# Designing a minibinder for a BadM/Rrf2 family transcriptional regulator

The target is a BadM/Rrf2 family transcriptional regulator from unclassified candidate division Zixibacteria, possibly one domain of the full protein.

Target sequence: MLSLKAQYGLRAIVALAANYGKGPIQAKEIASTQGVPVRYLELLLAQLRRARLVDANRGKNGGYILARDPGGITVWDVVTAFEGKMIITQLREPGTPEDNAHGLSFIWKEAEKKVIDYLASIKVADIMEMIRTGQEMYFI

Starting binder: SSISLSAEELEELFDDFEEYFDSADINPLLEFLDFFEGFVDPDDPEAVAAIRRLYERVERRRRQ

The predicted pose of the binder on its target:
Amino acid sequence: MLSLKAQYGLRAIVALAANYGKGPIQAKEIASTQGVPVRYLELLLAQLRRARLVDANRGKNGGYILARDPGGITVWDVVTAFEGKMIITQLREPGTPEDNAHGLSFIWKEAEKKVIDYLASIKVADIMEMIRTGQEMYFI
Amino acid sequence: SSISLSAEELEELFDDFEEYFDSADINPLLEFLDFFEGFVDPDDPEAVAAIRRLYERVERRRRQ
């Protein structure tokens, strides 16, 4: 359902949120702690910066930071940075044109809407709170 | 500055990625190539050729 790049992008956002207000983190440090290959992470961070969710600082003390407060970023914001507004690619074209001809496309649209609404309801700050209280994770 | 991947960087990145993610499932490899292609300068014929070779390499695995 969600692409691998969106899932790994969310891990990067969570890592940056954990250090929010404490200065930039280098890509290699994020990759080391999140189990993501460094070169891949650098591409993910470039895309997140393009979406204005992450800022990059240059120089010897450089690295990456969140562009805004974790309470102002949703999981949906992160997903749309990689997928645009459509995250259920297999459901967009459900195998046969006959689904549309028989008026069945509403099923796929409602499923998409429910996924979007759920992901938009989750702030990165909520994820950080769940981690802080020791709730076993279900971070992504 | 925008990030562009050279042919050599594409090959190295894919080789690293392929080793990291078990080659038994090609779907992750296809997703990564689609993402890498977004960093290919279409006016760089070596990089364009490299990304096409990598897609063909993944497709051959599907048929084996």

All structures and binding effects described here come from computation, not from measurement.

## Step 1: S1W/E31W

The S1W/E31W variant is predicted to lose affinity for the target. It puts bulky indole rings in place of the binder's N-terminal serine and a glutamate in helix 2. Neither it nor the starting design settles into a reliable pose, so contacts cannot explain the loss. The starting design remains the running best.

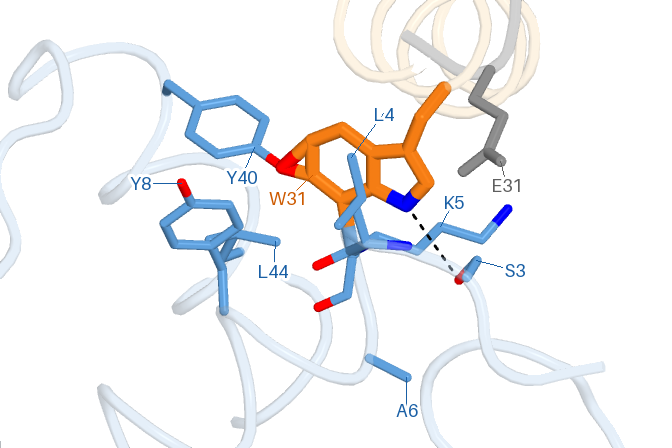
E31W near target Ser3, Leu4 and Lys5, with the old side chain gray, the new one orange and target residues blue. These views use one predicted model apiece and draw its polar contacts as dashes; the description keeps to bonds found in a majority of the models.

## Step 2: E9P/F32I

The E9P/F32I replacement reduces predicted affinity for the target and is dropped. The pose is still uncertain. Proline at binder position 9 could disturb helix 1, and β-branched isoleucine suits helix 2 less well than phenylalanine, but either explanation is conjecture.

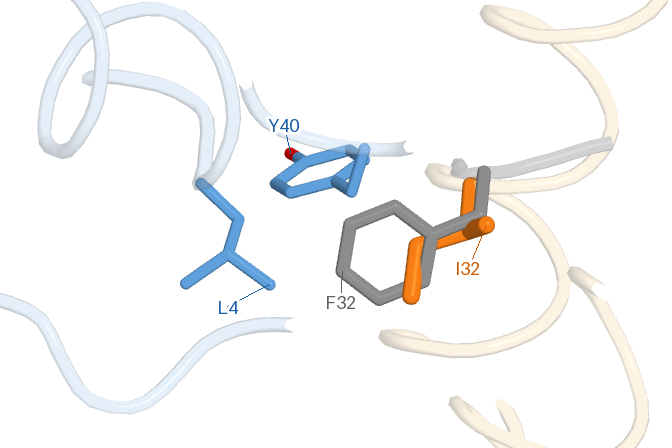
F32I with target Leu4 and Tyr40.

## Step 3: F35L/F36K

Introducing F35L/F36K is expected to lower binding to the target. Two neighboring rings leave binder helix 2, one for a smaller hydrophobic side chain and the other for a positive charge. With no dependable pose and both changes made together, neither can be singled out. The pair is discarded.

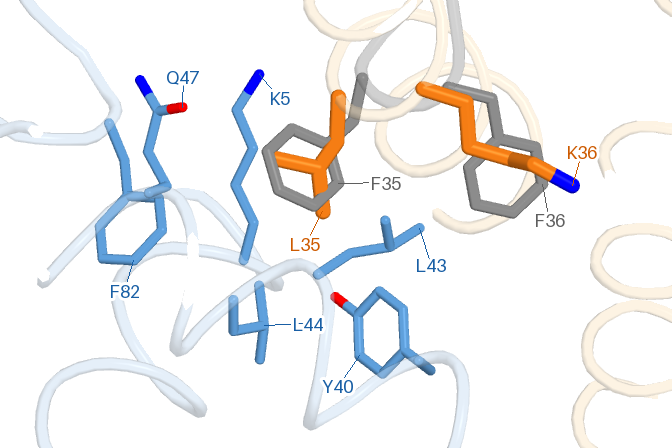
F35L/F36K with target Lys5, Tyr40, Leu43, Leu44, Gln47 and Phe82.

## Step 4: L13V

The L13V variant should roughly keep the predicted affinity of the running best. Valine shortens a hydrophobic side chain in binder helix 1. The placement on the target is unresolved with either residue, and Leu13 stays.

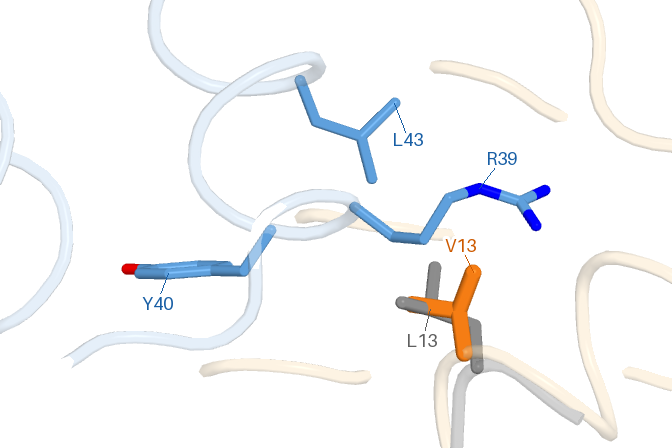
L13V with target Arg39, Tyr40 and Leu43.

## Step 5: E8D

The E8D replacement is about neutral with respect to computed affinity. It preserves a negative charge in binder helix 1 while removing one methylene. No trustworthy pose emerges, and the starting design is kept.

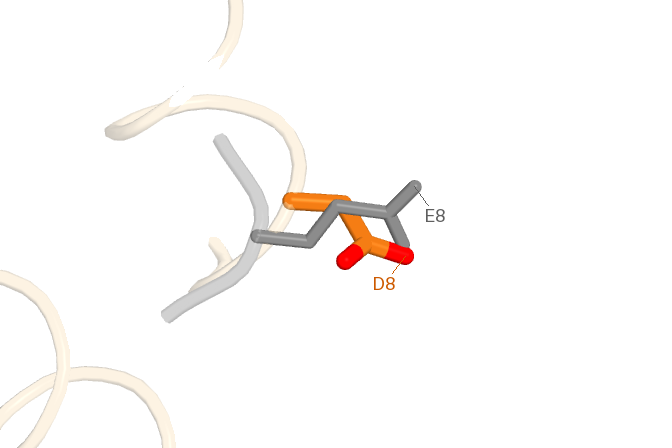
E8D, with no target residue close enough to be drawn.

## Step 6: S2D/Y20F

Introducing S2D/Y20F is predicted to raise binding to the target, and this variant becomes the running best. The binder now has a defined pose. Its Phe20, in helix 1, rests against the target loop of Gly35, Val36 and Pro37, while Asp2, near its N-terminus, makes no consistent contact.

Removing the tyrosine hydroxyl plausibly lets the ring sit on this largely nonpolar loop without burying a polar group. Asp2 arrives at the same time, however, and may share the credit.

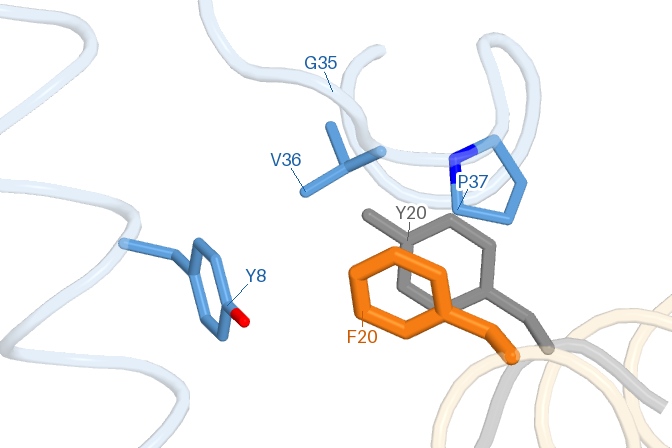
Y20F with target Tyr8, Gly35, Val36 and Pro37.

## Step 7: F32L

The F32L variant is expected to keep about the affinity of the running best. In binder helix 2, Phe32 lies against target Leu4 and Tyr40, whereas leucine reaches only Tyr40. Elsewhere, binder Pro28 loses target Leu4 and binder Phe17 picks up target Pro37. These shifts may offset one another, and Phe32 is retained.

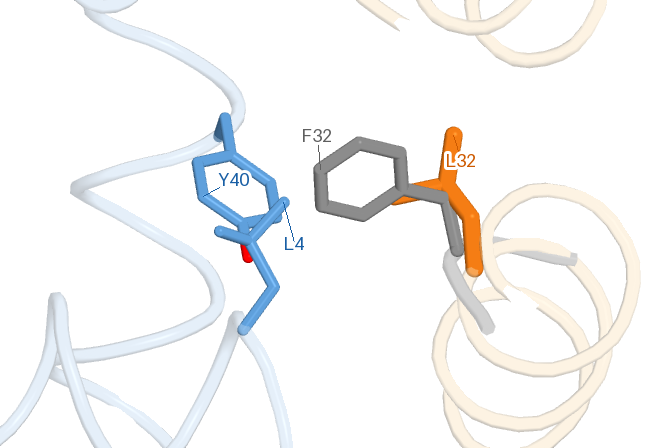
F32L with target Leu4 and Tyr40.

## Step 8: F32Y/F35M

The F32Y/F35M replacement reduces modelled affinity, leaves the pose uncertain and is set aside. In the running best, binder Phe35 sits at the center of the interface, against target Lys5, Tyr40, Leu43, Leu44, Gln47 and Phe82. Flexible methionine may fill that site less firmly, or the hydroxyl of binder Tyr32 may fit poorly beside target Leu4 and Tyr40.

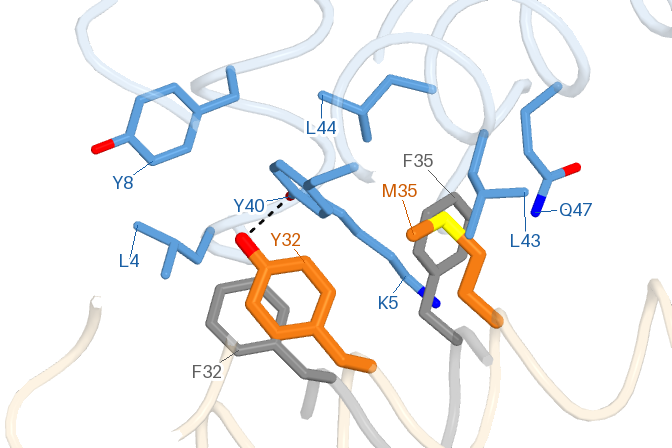
F32Y/F35M with target Leu4, Lys5, Tyr40, Leu43, Leu44 and Gln47.

## Step 9: F20D/F39Y

Introducing F20D/F39Y is predicted to lower binding sharply. Binder Phe20 covers the target's Gly35 to Pro37 loop, and binder Phe39, in helix 2, lies on target Leu43, Ala46 and Arg50. The variant has no reliable pose and is rejected.

Both replacements add polarity to a hydrophobic contact. Exchanging a ring for a carboxylate is the more drastic change, though the two effects are not separated.

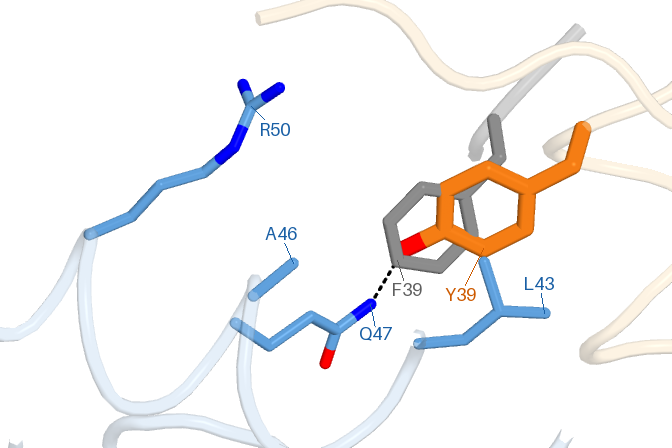
F39Y with target Leu43, Ala46, Gln47 and Arg50.

## Step 10: F17Y/D34I

The F17Y/D34I variant is computed to lose affinity for the target, and its placement becomes unclear. Binder Phe17, in helix 1, packs against target Tyr40, where an added hydroxyl might lack a partner. Binder Asp34 has no stable contact here, but isoleucine removes a negative charge from helix 2, which faces target Lys5. Either change could matter, and neither is kept.

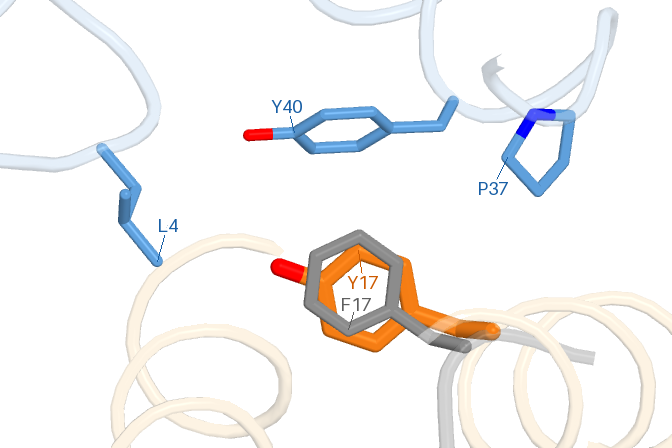
F17Y with target Leu4, Pro37 and Tyr40.

## Step 11: S1N/F39L

The S1N/F39L replacement reduces predicted affinity and is not carried forward. Binder Ser1 only grazes target Arg49, while binder Phe39 spans target Leu43, Ala46 and Arg50. The variant lacks a defined pose. Leucine may be too small to cover that stretch of target helix, although Asn1 cannot be excluded as a cause.

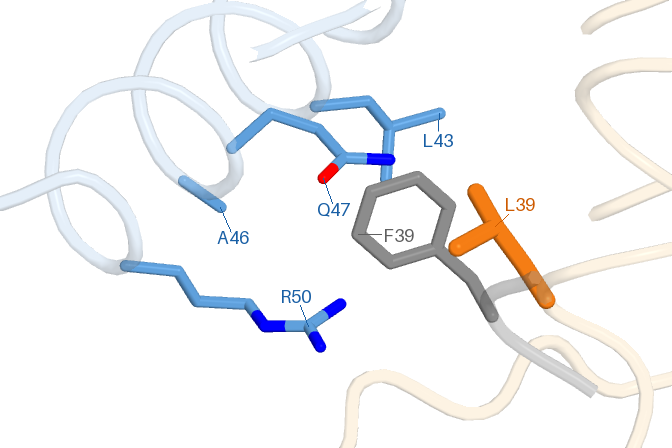
F39L with target Leu43, Ala46, Gln47 and Arg50.

## Step 12: F35W

Introducing F35W is expected to lower binding to the target. The pose is no longer dependable, and this time a single replacement is responsible. Binder Phe35 is already hemmed in by target residues including Tyr40, Leu43 and Leu44, so the larger indole probably does not fit. The running best is unchanged.

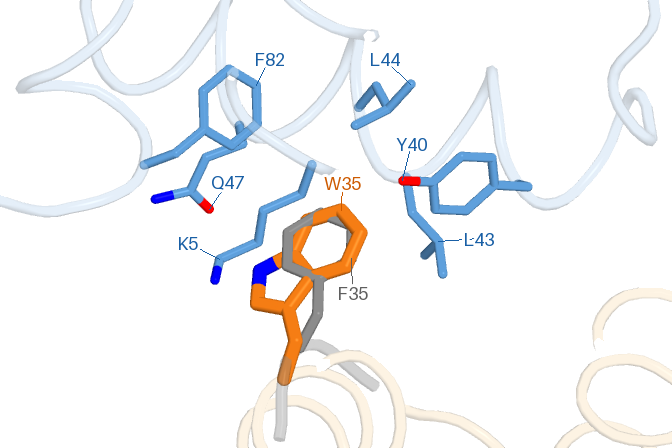
F35W with target Lys5, Tyr40, Leu43, Leu44, Gln47 and Phe82.

## Step 13: D16E/E31D

The D16E/E31D variant is predicted to gain affinity and becomes the running best. In binder helix 1, Asp16 just brushes target Pro37, while the longer Glu16 packs against it. In helix 2, Glu31 lies along target Ser3 and Leu4 and hydrogen-bonds to the Leu4 backbone. Asp31 instead hydrogen-bonds to the backbone of target Lys5 and forms a salt bridge with its side chain.

Both charges are conserved, which suggests that reach matters. The shorter acid seems well placed at the beginning of a target helix, where backbone amides are exposed, but Glu16 may contribute too.

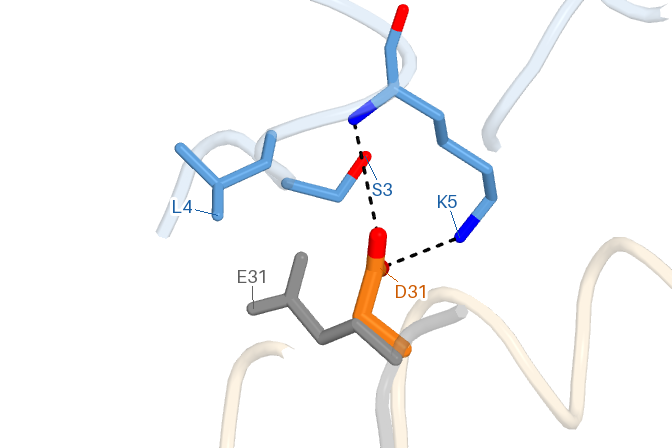
E31D with target Ser3, Leu4 and Lys5.

## Step 14: L5A/F35Q

The L5A/F35Q replacement greatly reduces computed affinity and leaves no credible pose. Binder Leu5, in the N-terminal loop, packs against target Leu43, as does the central Phe35. Alanine shortens the first contact, and glutamine brings a polar amide to the mostly hydrophobic site of the second. Their combined loss of nonpolar surface is a likely cause, and both are discarded.

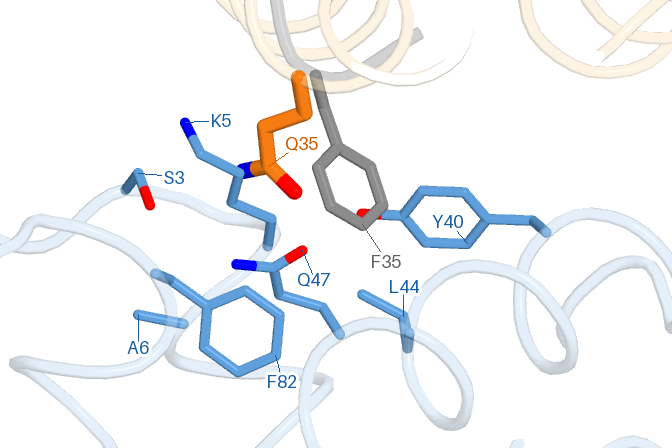
F35Q laid onto the earlier design's pose, with target Lys5, Tyr40, Leu44, Gln47 and Phe82.

## Step 15: D31Y/G38A

Introducing D31Y/G38A is predicted to lower binding substantially. Tyrosine cannot reproduce the salt bridge from binder Asp31 to target Lys5, and it may crowd the backbone there. Binder Gly38, in helix 2, lightly touches target Arg50, so an added methyl group could also interfere. The pose is too uncertain to tell, and the pair is dropped.

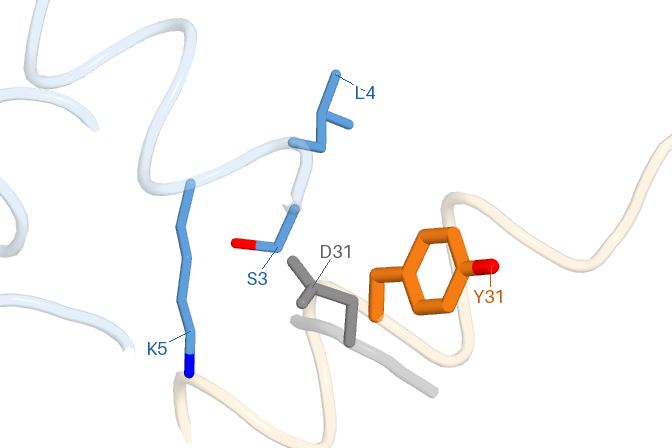
D31Y with target Ser3, Leu4 and Lys5.

## Step 16: F35L

The F35L variant is expected to gain affinity and becomes the running best. Binder Leu35 keeps target Lys5, Tyr40, Leu43 and Leu44 but gives up Gln47 and Phe82. Binder Asp31 now also packs against target Leu4 and Lys5, and the backbone of binder Gly38 hydrogen-bonds to target Arg50. Binder Ile3 and Pro28 lose target Ala46 and Leu4, respectively.

A compact, branched hydrophobe may let helix 2 seat more closely. The same replacement was part of the predicted loss in step 3, which points to Lys36 or the earlier background as the difficulty there.

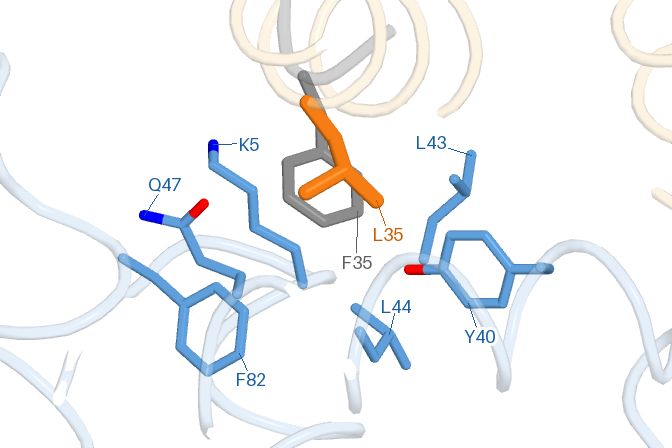
F35L with target Lys5, Tyr40, Leu43, Leu44, Gln47 and Phe82.

## Step 17: E16R

The E16R replacement sharply reduces predicted affinity, and the pose becomes unreliable. Binder Glu16 rests on target Pro37, close to target Arg39. It makes no salt bridge, but reversing its charge probably introduces repulsion from that arginine, along with extra bulk. Glu16 stays.

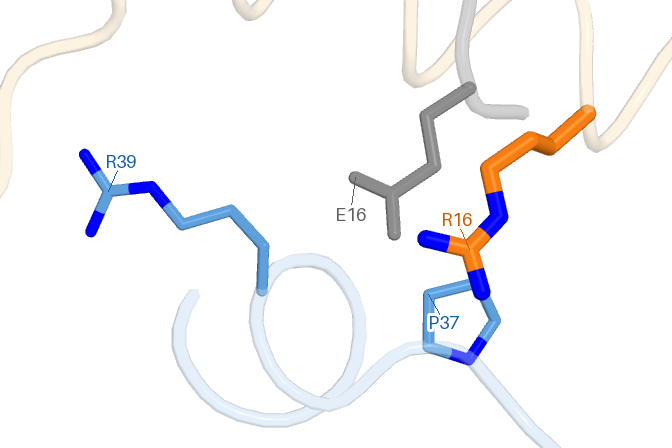
E16R with target Pro37 and Arg39.

## Step 18: D25S/F36L

Introducing D25S/F36L is computed to raise binding, and the variant becomes the running best. Binder position 25, in a loop, has no lasting target contact as either residue. In helix 2, Phe36 packs against target Leu43, which Leu36 only skims.

Around them, binder Phe21 gains target Tyr40 and binder Phe32 gains target Leu43, while binder Leu5 loses Leu43 and binder Leu35 loses target Leu44. The benefit may come from this repacking, but it cannot be assigned to either replacement alone.

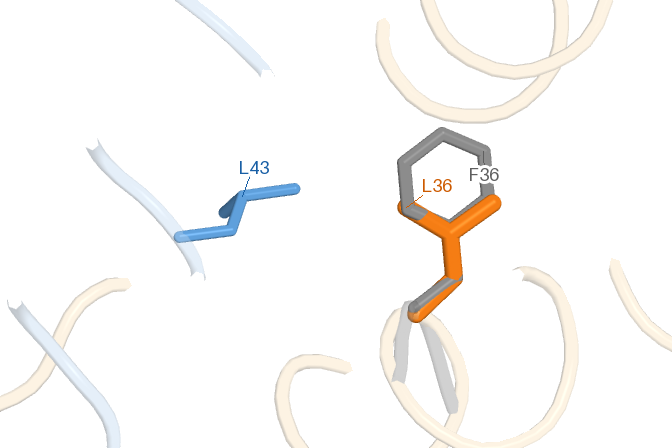
F36L with target Leu43.

## Step 19: L13A/E46D

The L13A/E46D variant is predicted to keep roughly the affinity of the running best and is not adopted. Binder Ala13 packs against target Arg39 as leucine does, and position 46, in helix 3, has no regular target contact with either acid. The backbone of binder Ile3 gains a hydrogen bond to target Arg50, binder Leu5 regains target Leu43, and binder Phe21 loses target Tyr40. Together with step 4, this suggests that position 13 tolerates smaller nonpolar side chains.

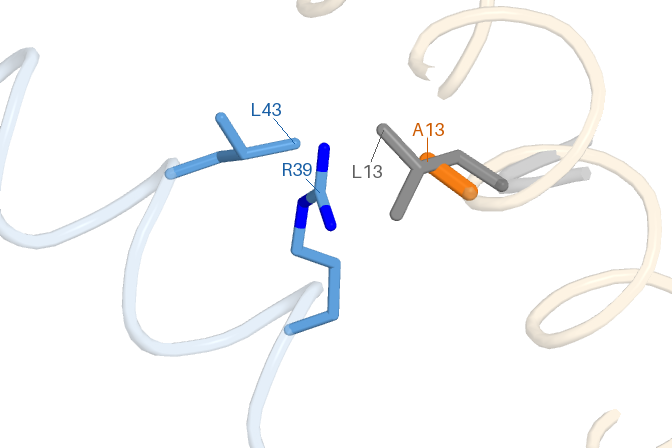
L13A with target Arg39 and Leu43.

## The resulting design

The best design overall comes from step 18 and carries S2D/D16E/Y20F/D25S/E31D/F35L/F36L. It is predicted to bind far better than the starting design, and its interface is modelled with confidence.

Final binder: SDISLSAEELEELFDEFEEFFDSASINPLLDFLDLLEGFVDPDDPEAVAAIRRLYERVERRRRQ

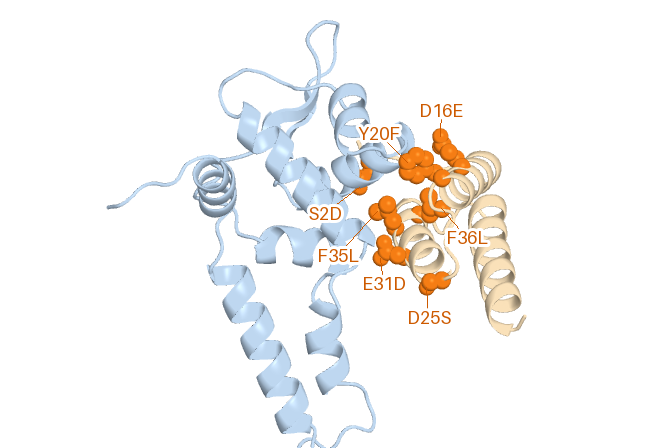
The whole final complex, with the target pale blue, the binder pale orange and side chains that differ from the start as orange spheres.

## What this target wants from a binder

The predictions favor a hydrophobic face centered on target Tyr40 and Leu43. Binder Phe17 and Phe21 meet Tyr40, with Phe21 also reaching target Tyr8 and Val36. Binder Phe32 and Leu35 each contact both central residues. Position 35 does best with leucine, which outperforms phenylalanine in a direct comparison, while tryptophan appears too large. Position 32 accepts leucine as well as phenylalanine. On the flanks, binder Phe20 covers the target's Gly35 to Pro37 loop, and binder Phe39 covers target Leu43, Ala46 and Arg50.

Around this face, the models favor acids that complement the target's basic residues. Binder Asp31 and Asp34 form salt bridges with target Lys5, and Asp31 also hydrogen-bonds to its backbone. Binder Glu12 pairs with target Arg39, and Asp2 pairs with target Arg50 in the final model, though the individual contributions of these acids are not isolated. Binder Glu16 lies on target Pro37, Leu13 lies on target Arg39, and the Gly38 backbone hydrogen-bonds to target Arg50.

The clearest things to avoid, by these predictions, are arginine at binder position 16 and tryptophan at 35, each tested alone. Polar replacements at 17, 20, 32, 35 or 39, leucine at 39, and aromatic residues at 31 also accompany predicted losses, but only in paired changes, so those warnings are less certain.